# Tuning a minibinder against a Bacillaceae toxin

The target is a toxin from Bacillaceae: MASKEQVESKLAIIKSCISRGSDYFTFLSNRPDNRQTLHDLGFKLWDAKQIILQLDVSDYYEGPEPNESPNVPAAFANSEMWMFGKEVEGLVTFEVYIKFSFIETAEGPVTCCVSFHKAKEKIVYPFK

The starting minibinder: QRFRKDSARYIRMMIMMDEAEDNGIDEELVEKVESALKTGDDEEIETAFDEAFEAFEAYFEERQ

Modelled complex:
């Protein structure tokens, strides 16, 4: 489990990556659960980015955890995963599970939002 | 070299290609990128990356 300071640092990196542009931030909008969630909320990618920009330490759930996804090339398999949750209001309201992967590059970190979908189980927030 | 395997642009392309393959999307485009990488020619790689990013970004609706 991370400290509050570690969570704040990771959130700053995520938000910086969004600000730096598409070379530094990727959202996997075509994964079925992510696509369904965006559709259910009536969200475009911009709306999901606004939710991410509003995340704070109290939204933290879990991480760092090793990346077990088969969708990341083997050379980058040791990237770490960080998980958040947030009550999100769109066309409907529900708790959204949000997961990020971080990869270091020559130009700094790249952040990938790998999950942005309706929570399948209740999320427990250690800093809320 | 702009297309070093540790650059942000290269890594983002690898993430998007892996995602495209998992969704059965645009296999011909993935092959074009892989072929360009094998040439080692920066101009061919840049052209293939630009075409692939444009197609993948339209698919992900990142124009907003």
């Amino acid at each position: 489990m991370a400290s509050k300071e570690q969570v704040e640092s990771k959130l700053a990196i995520i938000k910086s990556c969004i600000s730096r542009g598409s070379d530094y931030f990727t959202f996997l909008s075509n994964r079925p659960d992510n696509r369904q969630t965006l559709h259910d909320l009536g969200f475009k990618l911009w709306d999901a980015k606004q939710i991410i920009l509003q995340l704070d330490v109290s939204d933290y759930y879990e991480g760092p955890e090793p990346n077990e996804s088969p969708n990341v090339p083997a050379a980058f398999a040791n990237s770490e995963m960080w998980m958040f949750g947030k009550e999100v209001e769109g066309l409907v309201t529900f708790e959204v599970y949000i997961k990020f992967s971080f990869i270091e590059t020559a130009e700094g970190p790249v952040t990938c939002c790998v999950s942005f979908h309706k929570a399948k189980e209740k999320i427990v927030y250690p800093f809320k | 070299q702009r297309f070093r395997k540790d650059s942000a642009r290269y890594i983002r392309m690898m993430i998007m290609m892996d995602e495209a393959e998992d969704n059965g999307i645009d296999e011909e485009l993935v092959e074009k990128v892989e072929s360009a990488l094998k040439t080692g020619d920066d101009e061919e790689i840049e052209t293939a990356f630009d075409e692939a990013f444009e197609a993948f970004e339209a698919y992900f609706e990142e124009r907003q």

Every structure and effect described here comes from computation, not from experiment.

## 1. R12E and D22R

Both mutations reverse a charge on the binder's helix 1. R12 rests against target S22 and D23 and hydrogen-bonds to T26 and the S22 backbone, while binder D22 only grazes target N71.

Predicted binding strength is far lower than for the starting design. The variant cannot be placed reliably, but a likely problem is that E12 loses arginine's hydrogen-bond donors and brings negative charge toward the target's acidic D23.

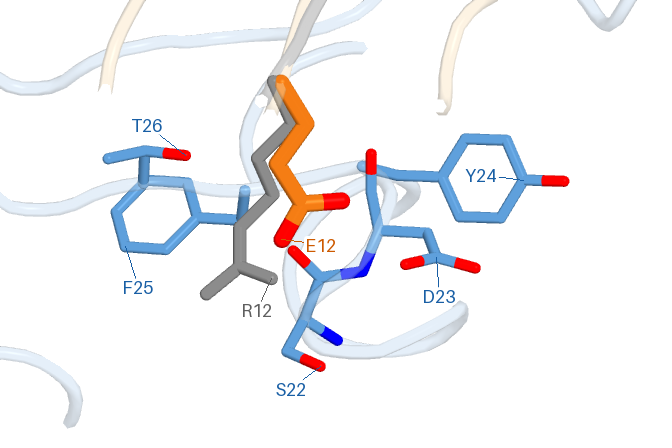
R12E overlaid on the earlier pose, with the old side chain gray, the new one orange and target residues S22 to T26 blue. Here and below, any dashes link polar atoms that lie close in one sampled model; the description keeps to bonds found in a majority of the models.

## 2. Y59F and E61K

On helix 3, Y59 leans on target N30 and bonds to it through its own backbone. Binder E61 brushes target L45.

The predicted call is essentially no change in binding, so the starting design remains the current lead. Neither new residue keeps a steady contact, and some packing is lost elsewhere, while binder R12 gains a salt bridge to target D23. These shifts may cancel out.

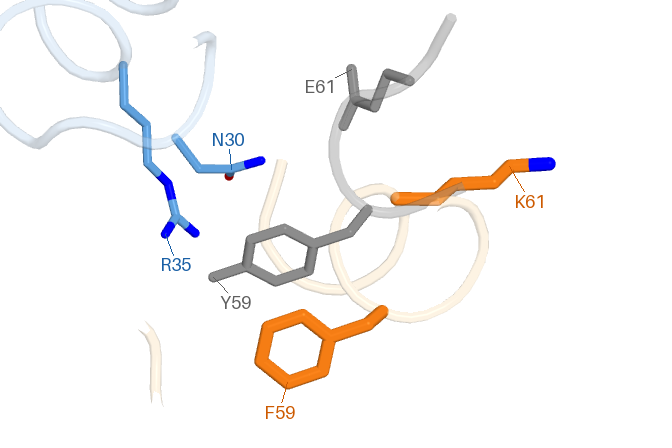
Y59F and E61K, shown with target N30 and R35.

## 3. D18L, E19D and F60L

Binder D18 has no lasting partner, but its neighbor E19 lies against target L28 and forms a salt bridge with R31. On helix 3, F60 touches target N30, and its backbone bonds to S29.

With these mutations, the complex is expected to be less stable. No trustworthy pose emerges. Shorter side chains at 19 and 60 may fail to reach their partners, though the three effects cannot be separated.

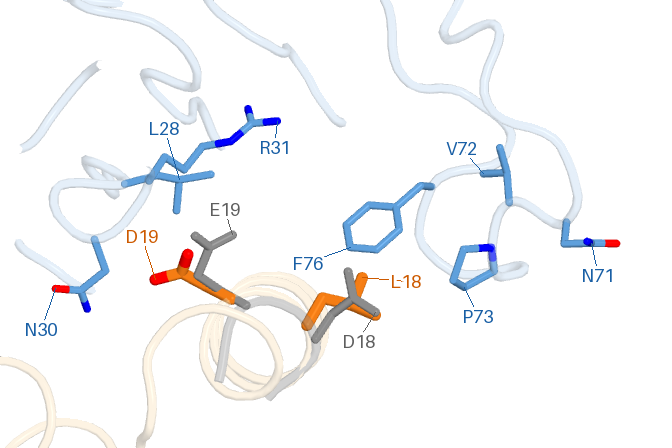
D18L and E19D, with target residues including L28, R31 and P73.

## 4. A8H and Q64I

A8, early in helix 1, nestles against target Y24 and T105, with its backbone bonded to E107. The binder's last residue, Q64, touches target K44 and bonds to the L45 backbone.

This binder is predicted to bind more weakly than the current lead. Its placement is uncertain, but a histidine ring may be too bulky for alanine's niche, and isoleucine's side chain cannot hydrogen-bond.

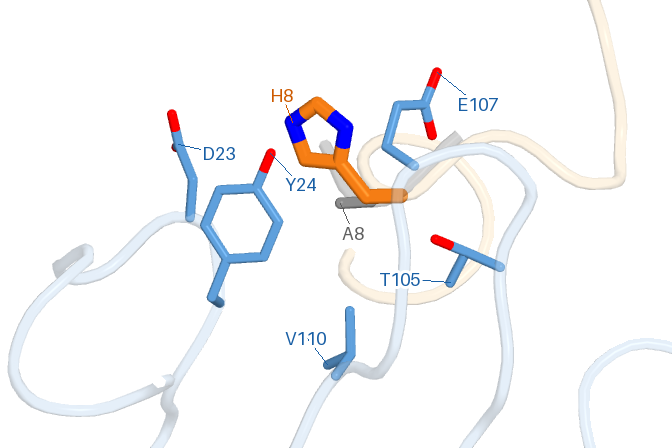
A8H among target residues including Y24, T105 and E107.

## 5. D18E and E19M

This step lengthens D18, which has no steady hold on the target, and removes the charge from E19, the partner of target L28 and R31.

Modelled binding strength comes out higher, and the variant becomes the current lead. E18 reaches target P73 and A74 and bonds to the A74 backbone, while M19 lies along target L28, S29 and N30. Binder D22 and N23 also pick up contacts with target N30. Glutamate's extra carbon and methionine's flexible, nonpolar chain together seem to outweigh the lost salt bridge.

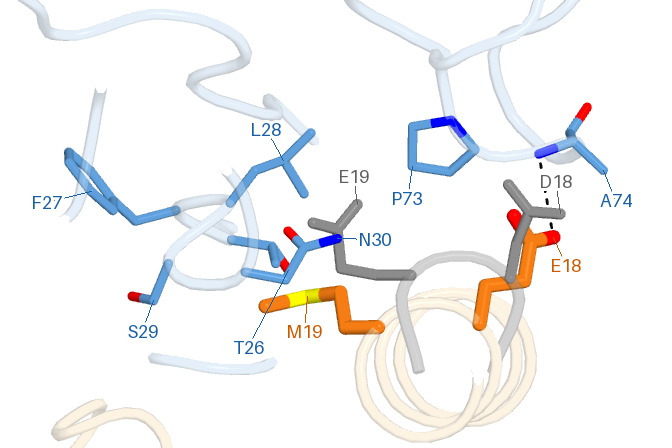
D18E and E19M, with target T26 to N30, P73 and A74.

## 6. S7T and A8D

S7, in the loop before helix 1, skims target T105, A106 and E107. Binder A8 still sits against target Y24 and T105.

The prediction here is a large reduction in binding, with no dependable pose. Aspartate would add charge and bulk to a snug site near the target's acidic E107. Together with step 4, this suggests that position 8 needs to stay small, although neither step changes it alone.

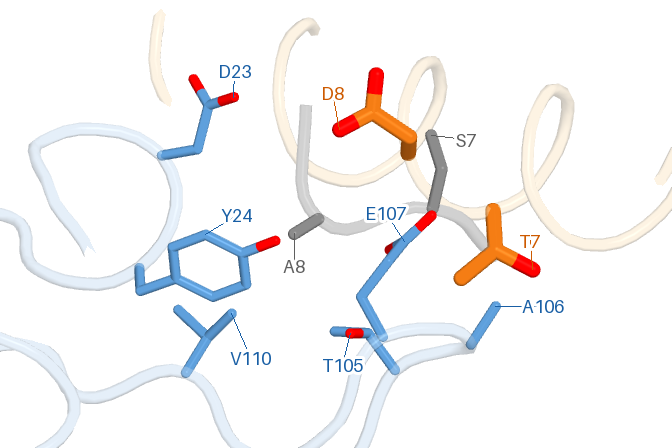
S7T and A8D overlaid on the earlier pose, with target residues including Y24, T105 and E107.

## 7. F60R and Q64M

In the current lead, F60 rests on target S29 and N30, and the binder's terminal Q64 makes only glancing contact with target K49.

If the binder takes on both mutations, the modelled complex is less stable. The new contacts cannot be read with confidence. One possibility is that charged, flexible arginine is a poor substitute for a flat ring against this target loop.

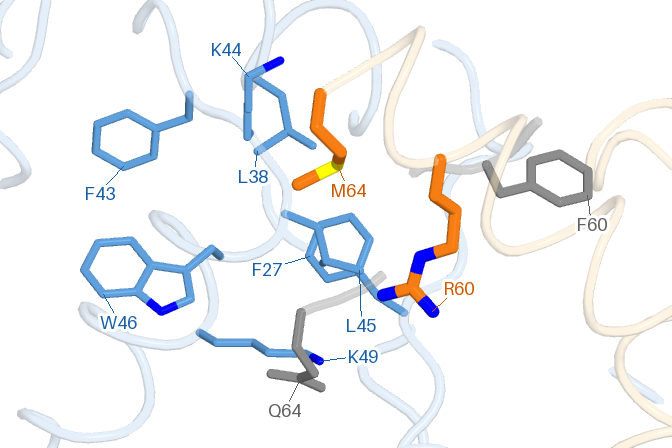
F60R and Q64M overlaid on the earlier pose, with target residues including F27, L45 and K49.

## 8. R12K and D22E

Both mutations preserve charge on helix 1. R12 engages target S22, D23 and T26, and binder D22 now hydrogen-bonds to target N30.

This variant is predicted to bind far more strongly and takes over as the current lead. K12 keeps arginine's contacts and adds a hydrogen bond to the target's F25 backbone, while E22 keeps the bond to target N30. On helix 3, E57 gains a bond to target S22, and E61 settles against target L45. Lysine's compact charged tip may fit the cluster of oxygen atoms better than arginine's broad one, though E22 could share the credit.

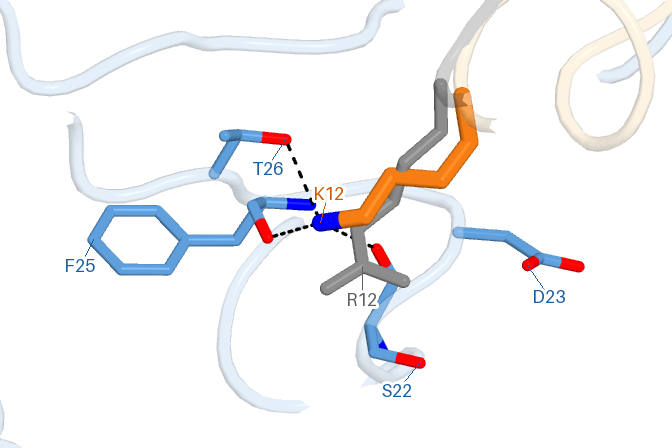
R12K with target S22, D23, F25 and T26.

## 9. M19N and E22H

Binder M19 covers target L28 and N30. One helical turn along, E22 bonds to that same N30.

Computed binding strength falls far below that of the current lead. Both replacements merely brush target N30, and hydrogen bonds vanish elsewhere, including the one from K12 to target T26. Short, polar asparagine probably cannot supply methionine's packing surface, and a looser grip here may disturb the rest of the helix.

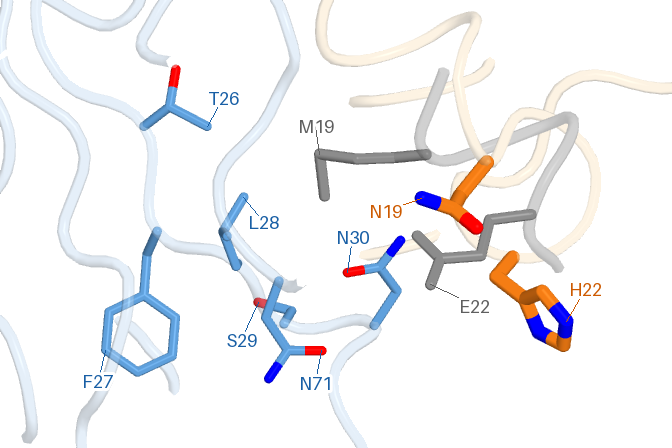
M19N and E22H, with target T26 to N30 and N71.

## 10. M19T and E22T

The same two binder residues, which hold target L28 and N30, now both become threonine.

The calculation points to reduced binding. T19 still touches target N30 but misses L28, and T22 has no stable partner. Threonine is short and branches close to the backbone, so the likely lesson is that this stretch of helix needs side chains with reach.

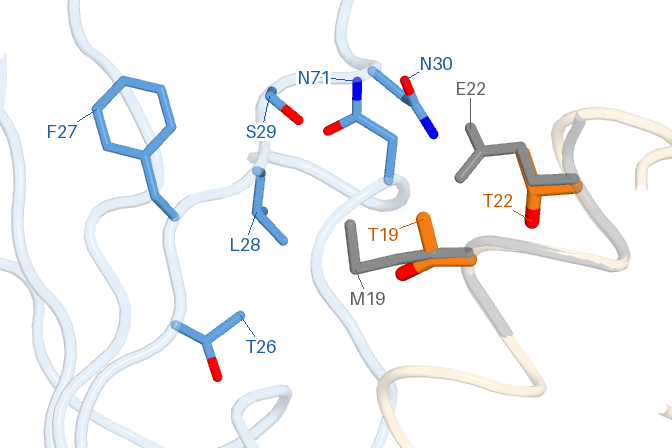
M19T and E22T, with target T26 to N30 and N71.

## 11. I15L and E61Q

I15, in the middle of helix 1, sits against target P73 and F76. Binder E61 lies on target L45.

Given these two mutations, the complex is expected to be far less stable. L15 keeps both partners and adds target T26, but Q61 lets go, and binder E57 and F60 lose their hydrogen bonds. A loosened helix 3 may contribute, yet E61K was tolerated in step 2, when that contact was marginal. The contacts do not fully explain so large a drop.

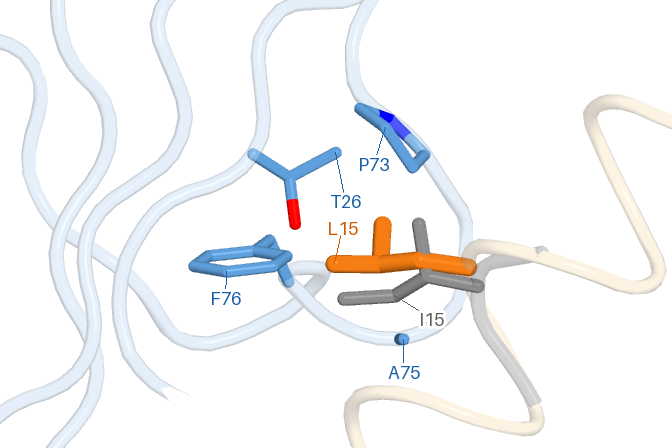
I15L with target T26, P73, A75 and F76.

## 12. R9E, N23E and F60A

R9 lightly touches target D23, binder N23 grazes target N30 and R35, and the backbone of F60 bonds to target S29.

This design is predicted to bind far more weakly than the current lead. E23 gains packing against target N30, but E9 and A60 make no lasting contact, and binder E57 and E61 lose their holds. Removing the ring may unseat helix 3, while E9 may be repelled by target D23.

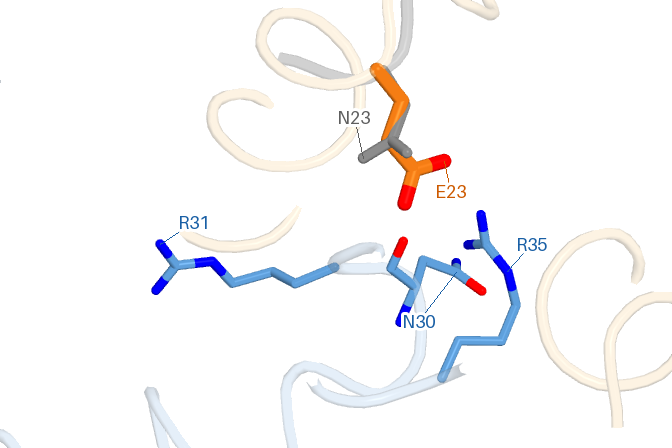
N23E with target N30, R31 and R35, the old binder overlaid on the new pose.

## 13. N23S, T47A and R63D

Binder N23 sits at the fringe of the interface, just reaching target N30 and R35. Neither T47 on helix 3 nor R63 in the binder's tail steadily touches the target.

Predicted binding strength rises, and all three mutations join the current lead. The new residues make almost no contact themselves, but binder E22 gains a salt bridge to target R31, and I15 now meets target T26. The benefit seems indirect, and the contacts do not reveal which mutation causes it.

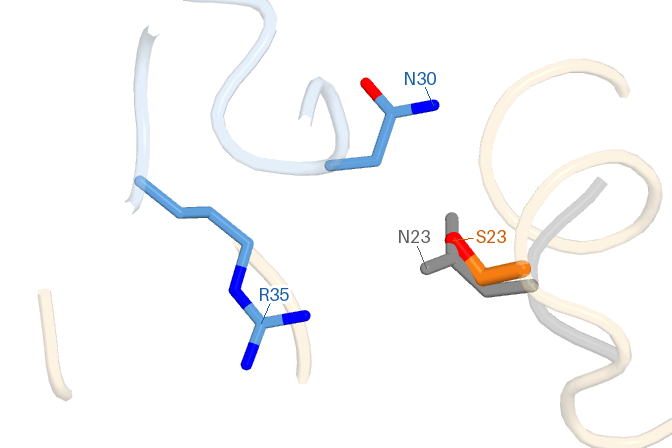
N23S with target N30 and R35.

## 14. E18M and E61T

E18 lies against target P73 and A74 and bonds to the A74 backbone. Binder E61 still rests on target L45.

The predicted call is a sharp loss of binding. M18 finds nonpolar partners in target L28, P73 and F76 but gives up the hydrogen bond. T61 hardly reaches target L45, and binder Q64 loses its packing there too. Extra greasy contact apparently cannot make up for these losses.

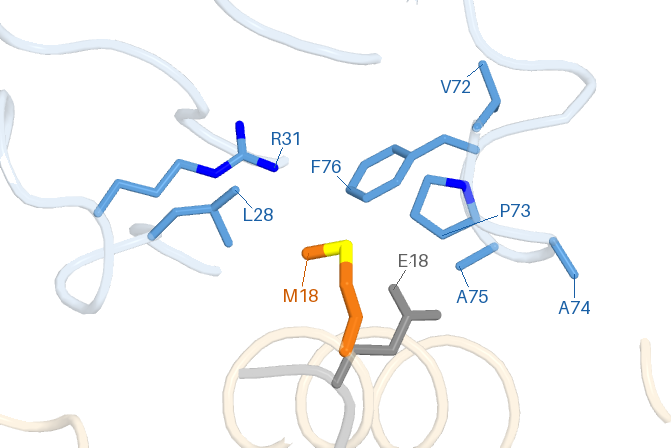
E18M with target residues including L28, P73, A74 and F76.

## 15. D6N and F60Q

D6, in the binder's opening loop, pairs backbone to backbone with target A106. Binder F60 leans on target N30 and bonds through its backbone to S29.

Should the binder acquire this pair, the computed complex is far less stable. N6 keeps its backbone bond and Q60 bonds to target S29, but the ring's packing is gone. Farther away, K12 loses its bonds to target F25 and T26. Losing the ring may shift how the whole binder sits.

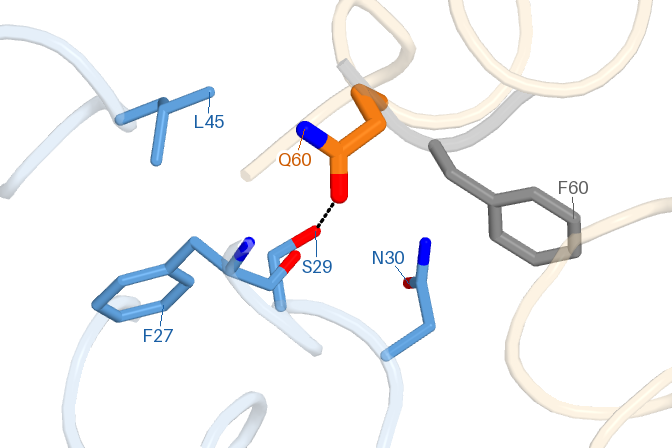
F60Q with target F27, S29, N30 and L45.

## 16. D6N and D42K

D6, the backbone partner of target A106, again becomes asparagine. This time the other mutation reverses the charge of D42, a helix 3 residue with no regular target contact.

This binder is predicted to bind about as strongly as the current lead, which stays in place. N6 retains the bond, as expected for a contact that needs no side chain, and K42 remains unengaged. That points to F60Q as the likely cause of the loss in step 15.

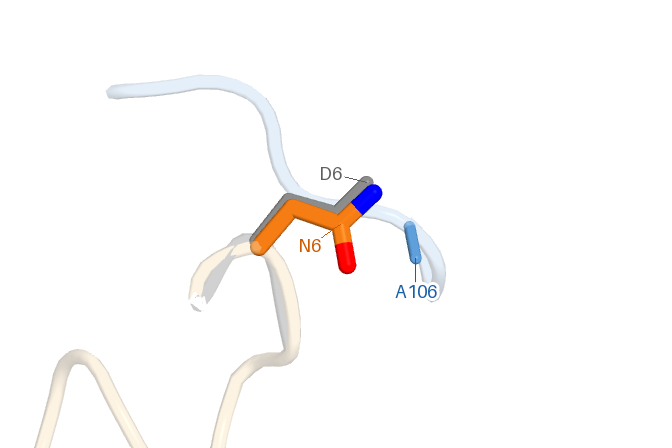
D6N with target A106.

## What this target wants from a binder

The best design is the one from step 13, which carries R12K, D18E, E19M, D22E, N23S, T47A and R63D. Its interface is modelled with confidence, and its predicted binding is far stronger than that of the starting design.

Its sequence: QRFRKDSARYIKMMIMMEMAEESGIDEELVEKVESALKTGDDEEIEAAFDEAFEAFEAYFEEDQ

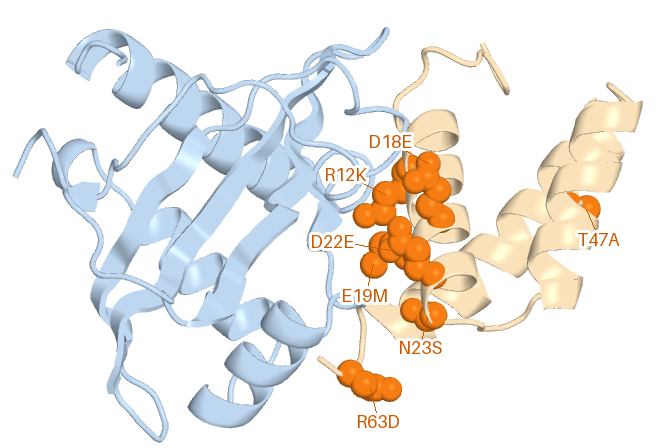
The whole final complex, with the target pale blue, the binder pale orange and the side chains that differ from the start as orange spheres.

The predictions favor an interface carried mainly by helix 1. It begins with a small alanine at 8 against target Y24 and T105, followed by nonpolar isoleucines at 11, against target I103 and T105, and at 15, against target T26, P73 and F76. Lysine at 12 donates hydrogen bonds to target S22, F25 and T26. Farther along, long side chains are preferred: glutamate at 18 for the target's A74 backbone, methionine at 19 for L28 and N30, and glutamate at 22 for N30 and R31.

On helix 3, the predictions favor phenylalanine at 60 against target N30 and, less certainly, glutamate at 61 against target L45. Position 6 works through its backbone and accepts aspartate or asparagine.

They argue against bulk or charge at 8, an acid at 12, short side chains at 19 and 22, and losing the ring at 60. Because every step combines mutations, each of these preferences remains an inference.